# Reshaping a helical minibinder against a Poribacteria UPF0033 protein

The target is a UPF0033 domain-containing protein from a Poribacteria bacterium.

Target sequence: MRIKQEEEEESRRKTRRSRPARKPKVVKETKPVEEIVDSLDLKGVACPFNYVQAKVRLETMDIGQLLEVTIDDGEPIENVPKSLTNDGHEIVDTKKVGKHYRLTVRKGE

Starting binder: SPEAFLRELMRFMKRLVRELDRRGLFKSERARRRLKRSLAGVLREEAPGVSGAAARRIVAEFFAQ

A model of the two together, with the target as the first chain:
């Protein structure tokens, strides 16, 4: 792991953060490597309950973390991605799995 | 009916909050406040007859013992 050498790369950002090379701020740690921290099975769950469950889980996640969400065709696939995007999250993958859709959602903000 | 839908949504939200609390997923009081605001917003959006003050009171009860 090249963590010890990341301090040299930080210097290439010549901004007001001239001292951060040795003490990166929490902001850097809030943009982790993309990792799926949970998977919600929302098959059979109607709108808006499917959206609420995903929304609530995302509120407990760090920015950049991923949530996997499986939802039905029809109203869910039409509405849940739009609602989550409107909340500031990103749909980074959508895969059709049988009669359902598996979304990968990146926590925004 | 609109009243039945609202009751179902409130019960669902309460269950979700309690599950997150049981799992230790609230890391700070700030995180709790953000979730309260988020859920109050959803209540108002899904049940337009609910005032902002009422939505906030309802959501606060989800976090009570």
């Amino acid at each position: 792991m090249r963590i010890k050498q990341e301090e040299e790369e930080e210097s290439r950002r010549k901004t007001r953060r001239s001292r951060p090379a040795r003490k990166p701020k929490v902001v850097k740690e809030t943009k982790p490597v993309e990792e799926i921290v949970d998977s919600l099975d929302l098959k059979g769950v109607a709108c808006p309950f499917n959206y609420v469950q995903a929304k609530v889980r995302l509120e407990t996640m760090d920015i950049g973390q991923l949530l996997e969400v499986t939802i039905d065709d029809g109203e869910p696939i039409e509405n849940v991605p739009k609602s989550l995007t409107n909340d500031g999250h990103e749909i980074v993958d959508t895969k059709k799995v049988g009669k359902h859709y598996r979304l990968t959602v990146r926590k925004g903000e | 009916s609109p009243e039945a839908f609202l009751r179902e949504l409130m019960r669902f939200m309460k269950r979700l909050v309690r599950e997150l609390d049981r799992r230790g997923l609230f890391k700070s009081e700030r995180a709790r406040r953000r979730l309260k605001r988020s859920l109050a917003g959803v209540l108002r959006e899904e049940a337009p007859g609910v005032s902002g003050a009422a939505a906030r009171r309802i959501v606060a009860e989800f976090f009570a013992q």

Every structure here is a prediction, and the outcomes are computed from those interfaces rather than measured.

## Helix 1 and the following loop

The first variant, F12V+L20F, scores below the starting design. The binder's Phe12 spans the target's Phe49, Val52 and Gln53, whereas valine reaches only Phe49. Phe20 keeps the leucine's contacts with target Val56 and Thr60 and adds Arg57, but the pose shifts and binder Leu16 loses Val52. Thinner cover over Val52 may be the cost, though the substitutions cannot be separated.

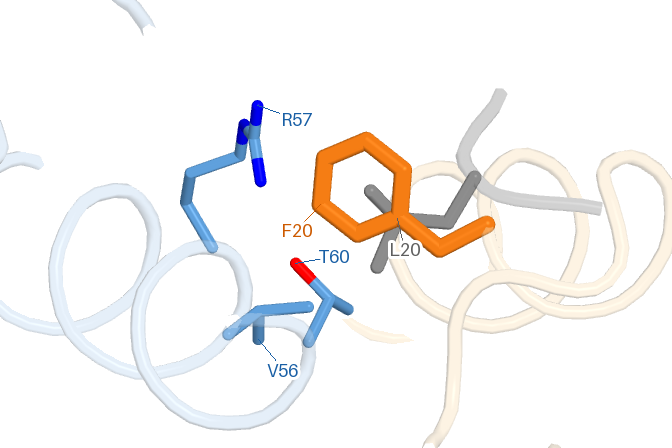
L20F beside target Val56, Arg57 and Thr60, with the old side chain in gray, the new in orange and target residues in blue. In every panel, a dashed line is a polar contact in that particular model; the discussion ignores those that don't recur across predictions.

L16M has a negative predicted effect. Leu16, on helix 1, lies against target Val52, Gln53 and Val56, and methionine retains only the latter two. Both side chains are hydrophobic, so shape is the likely issue: branched leucine seems to fill this spot better than a flexible, linear chain.

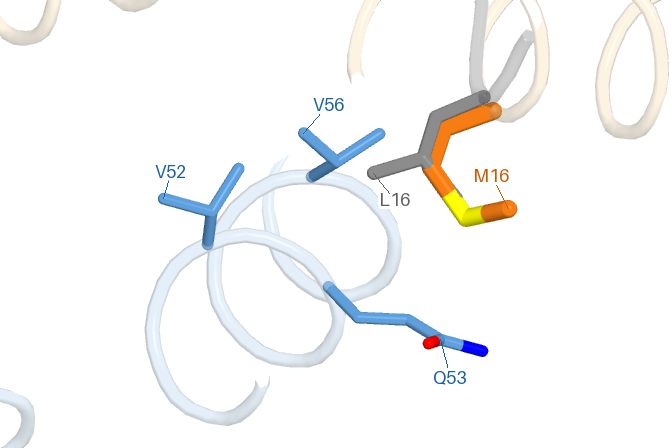
L16M with target Val52, Gln53 and Val56.

With L9I+L16K, the design scores far below the start. Ile9 adds target Pro48 to the leucine's Phe49 contact, and binder Leu20 picks up Arg57, but Lys16 loses both valines and holds only Gln53. A charge on this nonpolar patch is the likelier culprit, although it is not tested alone.

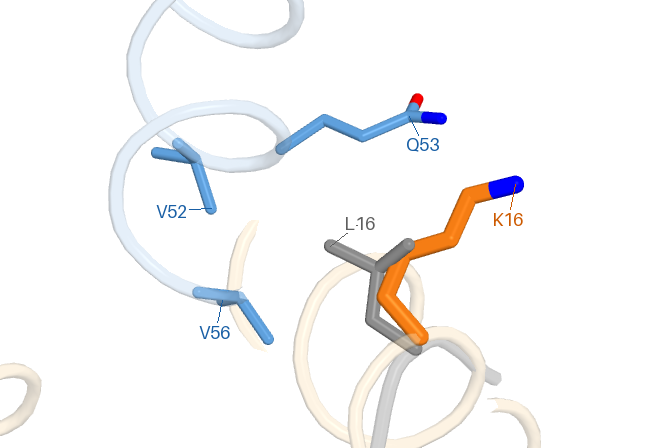
L16K with target Val52, Gln53 and Val56.

The predicted effect of L9F+L25Y is strongly negative. In the starting binder, Leu9 rests on target Phe49 and the loop residue Leu25 on Thr60. The variant cannot be placed reliably on the target, so its contacts are unknown. Either aromatic ring could be too bulky for its site.

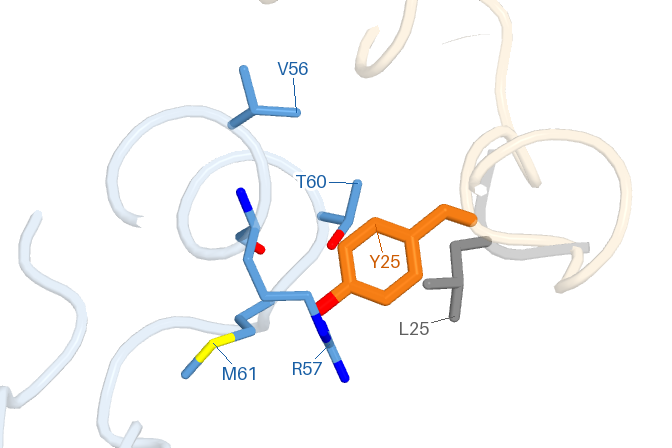
L25Y, with the variant laid onto the earlier pose, near target Val56, Arg57, Thr60 and Met61.

F26M+L35D scores far below the starting design, which remains the running best. It replaces the loop's Phe26, which leans on target Thr60, and helix 2's Leu35, which covers Val56 and Glu59. Again no dependable pose emerges. Aspartate would plausibly be uncomfortable between a valine and another carboxylate, but losing the ring may also matter.

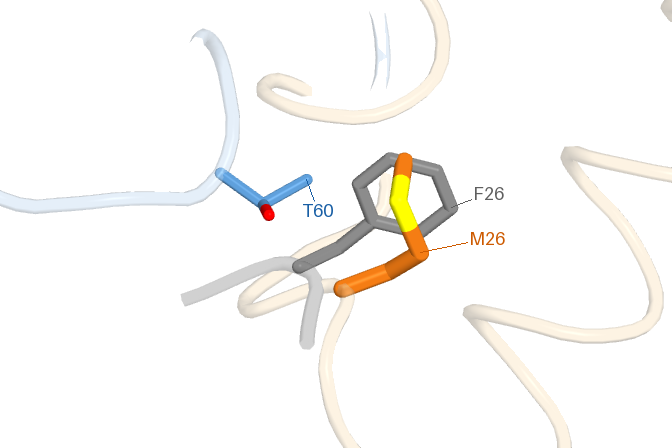
F26M beside target Thr60.

## Charged positions at the rim

For R34E, on helix 2, the predicted effect is negative. Arginine and glutamate both only graze target Glu59, and binder Leu39 gains a contact with Lys55. The packing does not account for the decline; repulsion between the two glutamates is a reasonable guess.

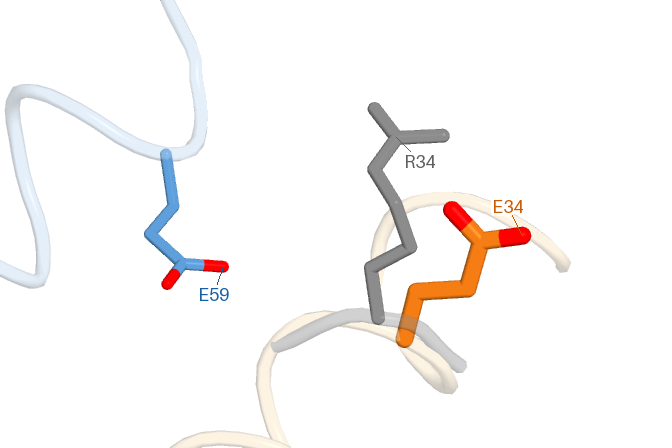
R34E near target Glu59.

E8R scores above the starting design and becomes the running best. On helix 1, Glu8 lies against target Phe49, while arginine only brushes it. Elsewhere, binder Leu9 gains Pro48 and Leu39 gains Lys55. The benefit may be indirect, from a better seating of the helices, though the Leu39 contact also appears with R34E and cannot be the whole story. Arg8 is carried forward.

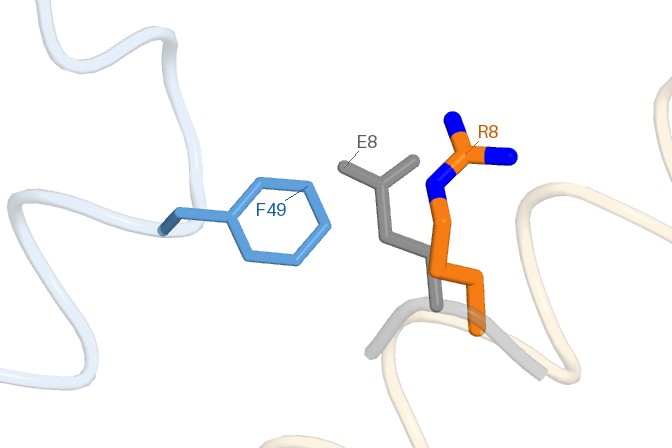
E8R beside target Phe49.

## Across the target helix, from Phe49 to Thr60

On that background, F12A+L39F has a large negative predicted effect. Alanine strips away the ring that covers target Phe49, Val52 and Gln53, while phenylalanine enlarges a helix 2 residue that sits on Lys55 and Val56. The pose becomes too uncertain to read. Both variants that shrink Phe12 do poorly, suggesting that the ring matters, but each carries a second substitution.

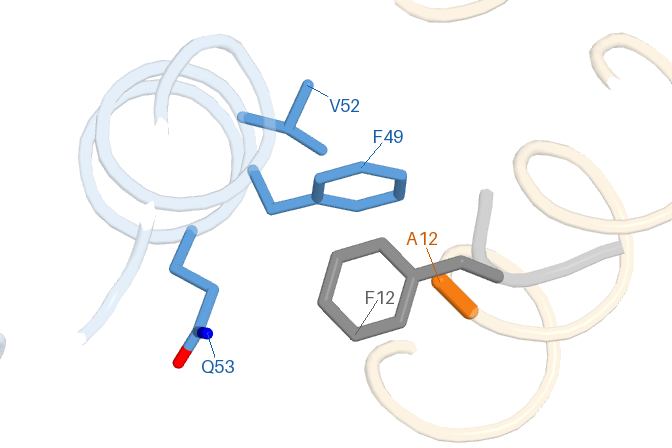
F12A with target Phe49, Val52 and Gln53.

V42I scores below the running best. Val42, on helix 2, makes only glancing contact with target Tyr51, Val52 and Lys55, and isoleucine packs more closely on the latter two. Closer packing is no gain here; perhaps the extra carbon hinders the fit elsewhere.

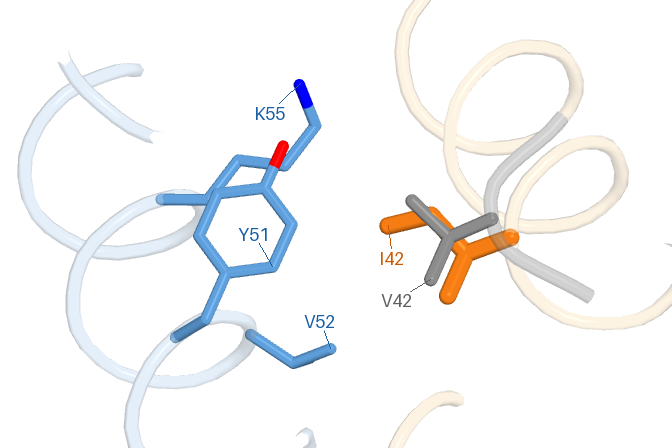
V42I with target Tyr51, Val52 and Lys55.

The predicted effect of E3A+L20S is positive, and both helix 1 substitutions join Arg8 in the running best. Position 3 has no persistent target contact as either residue. Ser20 only skims Val56 and Thr60, where leucine packs against them, and binder Phe5 loses Pro48. These losses do not explain the gain, and neither substitution can claim it alone. They do suggest that position 20 needs no large hydrophobic group.

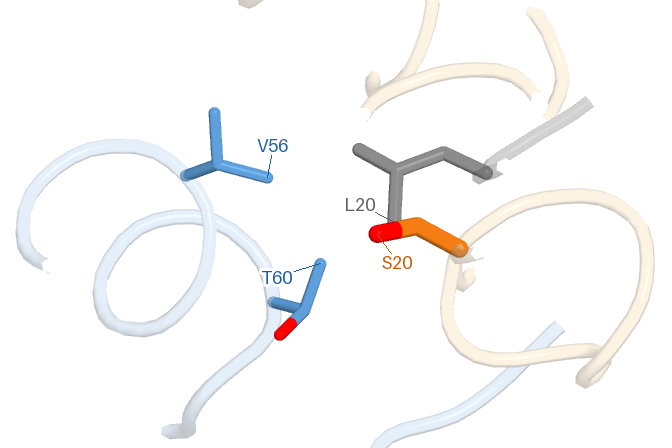
L20S beside target Val56 and Thr60.

## Helix 3 and its neighbours

V59A scores below the new running best. Binder position 59, on helix 3, makes no lasting contact with the target before or after, so the interface offers no explanation. The valine may help support the binder's own fold.

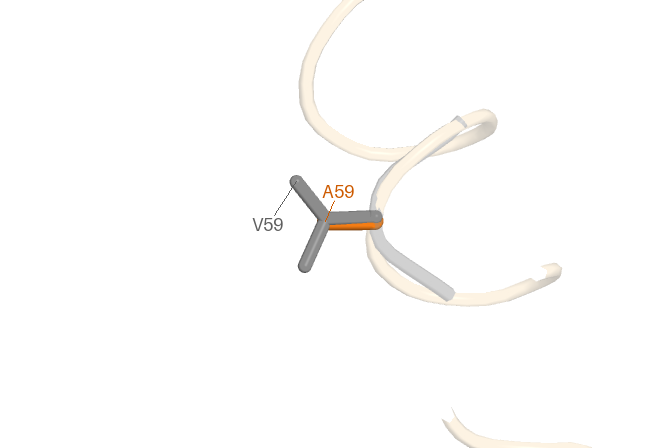
V59A, with the old binder laid onto the new pose and no target residue close enough to draw.

Combining V42I+F62L gives a strongly negative predicted effect. Ile42 adds target Val52 to the Tyr51 and Lys55 contacts that valine now makes, while binder position 62, on helix 3, stays away from the target. Lys55 loses both its hydrogen bond from binder Ser38 and its packing with Leu39, and binder Leu9 gives up Pro48 as Phe5 regains it. Binder Arg23 returns to its starting arrangement, a salt bridge with target Asp38 close to the like-charged Arg57. V42I is already unfavorable on an earlier background, so the share due to F62L is unclear.

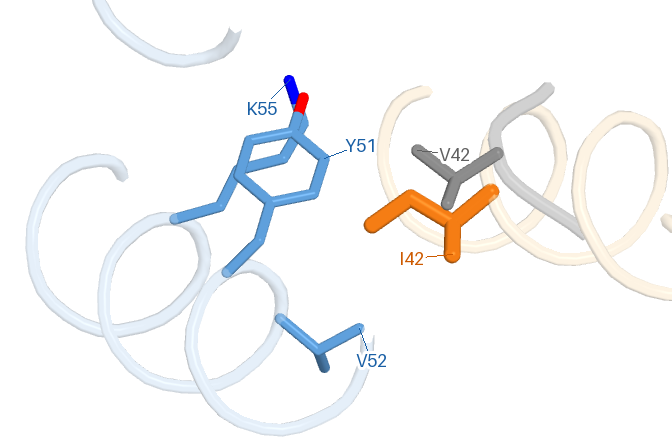
V42I with target Tyr51, Val52 and Lys55.

## Around Pro48, Phe49 and Val52

E46Q scores below the running best. Either side chain at this helix 2 position rests on target Pro48, and binder Phe5 recovers its own contact with that proline. The shapes are so similar that the lost charge may be responsible, although the glutamate shows no salt bridge to the target.

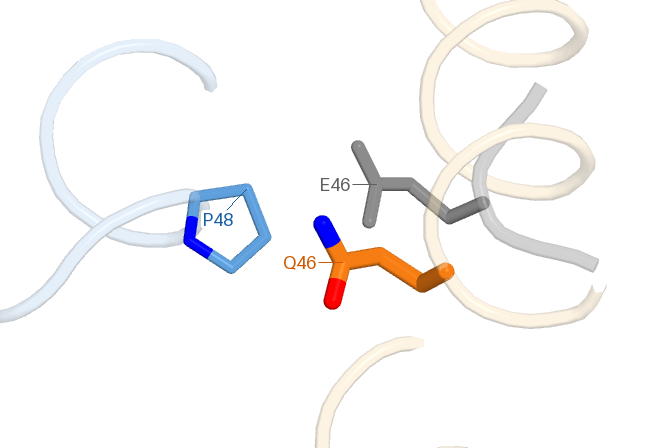
E46Q beside target Pro48.

For M13L, on helix 1, the predicted effect is large and negative. Leucine still touches target Val52, as methionine does, but the pose shifts, binder Val42 loses Tyr51, and Arg23 again sits by target Asp38 and Arg57. The preference is the reverse of that at position 16: here the slender methionine seems to fit where a branched chain displaces the binder.

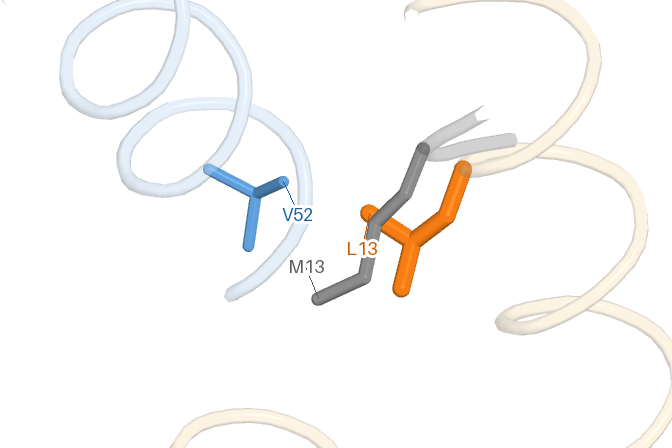
M13L at target Val52, with the old binder laid onto the new pose.

E46F+G52P scores below the running best. Phe46 keeps the glutamate's contact with target Pro48, and binder position 52, on helix 3, has no regular target partner either way. The pose moves: the binder's Leu9, Leu39 and Val42 lose Pro48, Val56 and Tyr51 respectively, while Phe5 gains Pro48 and Arg23 rejoins Asp38 near Arg57. Removing the charge at position 46 again accompanies a decline, but proline could also strain the backbone.

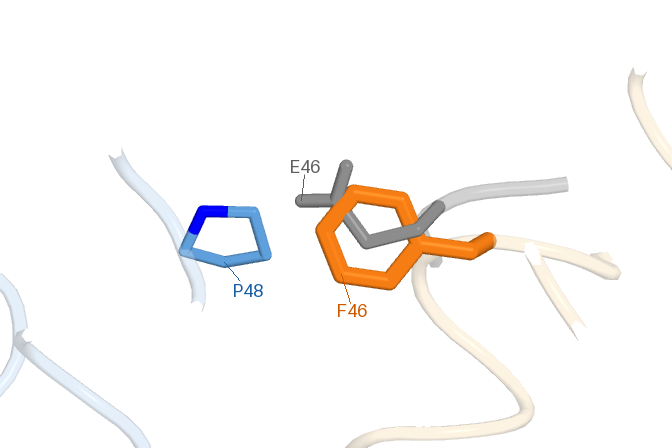
E46F beside target Pro48.

The predicted effect of F5L is negative. Leucine preserves this helix 1 position's contact with target Phe49. At the far end, binder Phe26 gains Val56 and Glu59, and Lys27 gains Thr60; in the middle, Leu39 loses Lys55 and Val56, and Val42 loses Lys55. The aromatic pair may hold the binder at an angle that keeps helix 2 engaged.

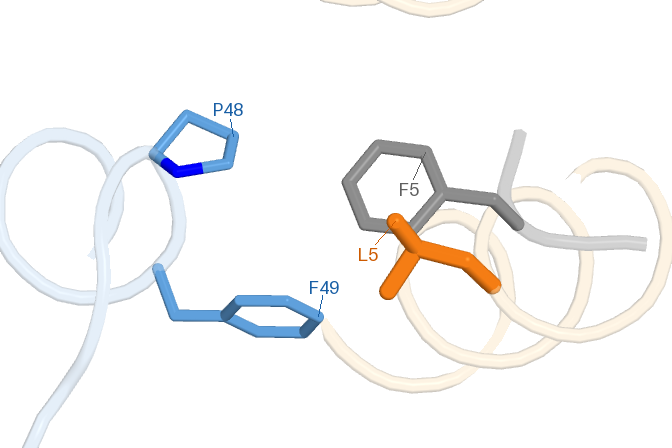
F5L with target Pro48 and Phe49.

## The acidic edge

R34K scores about level with the running best and is not kept. Binder Arg34 only just reaches target Glu59 and Glu109, and lysine has no consistent contact. Taken with R34E, this suggests that either positive residue is acceptable here, while a negative one is not.

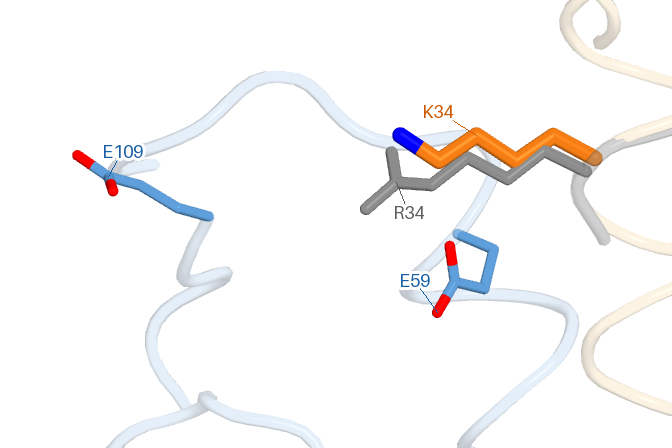
R34K near target Glu59 and Glu109.

## What the target wants

The best design overall carries E3A+E8R+L20S. It scores above the start, and its interface is predicted with confidence.

Final binder: SPAAFLRRLMRFMKRLVRESDRRGLFKSERARRRLKRSLAGVLREEAPGVSGAAARRIVAEFFAQ

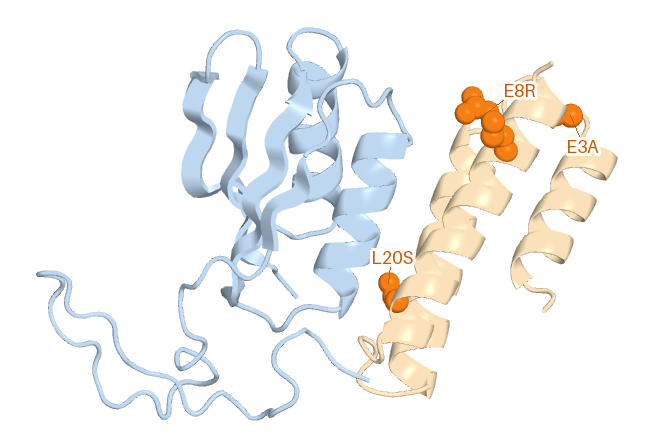
The whole final complex, with the target in pale blue, the binder in pale orange and side chains that differ from the start as orange spheres.

The predictions favor closely fitted nonpolar cover along the target's Pro48, Phe49, Val52 and Val56. On the binder's helix 1, that means aromatic Phe5, slender Met13 and branched Leu16, probably with Leu9 and Phe12, which are changed only in pairs. Arginine is preferred to glutamate at position 8, and a small serine is accommodated at 20.

On helix 2, binder Leu35, Leu39 and Val42 cover target Tyr51, Lys55, Val56 and Glu59, while Ser38 hydrogen-bonds to Lys55. The predictions prefer valine at 42, glutamate at 46 and a positive residue at 34. In the loop, binder Leu25 and Phe26 rest on target Thr60, and Lys27 forms a salt bridge with Asp62.

The models argue against charges on the nonpolar patch, acids near target Glu59, and trimming the aromatic rings beside Phe49. They also advise caution with conservative swaps and with shrinking helix 3 side chains, since a substitution can lower predicted binding while keeping its own contacts, or without touching the target at all.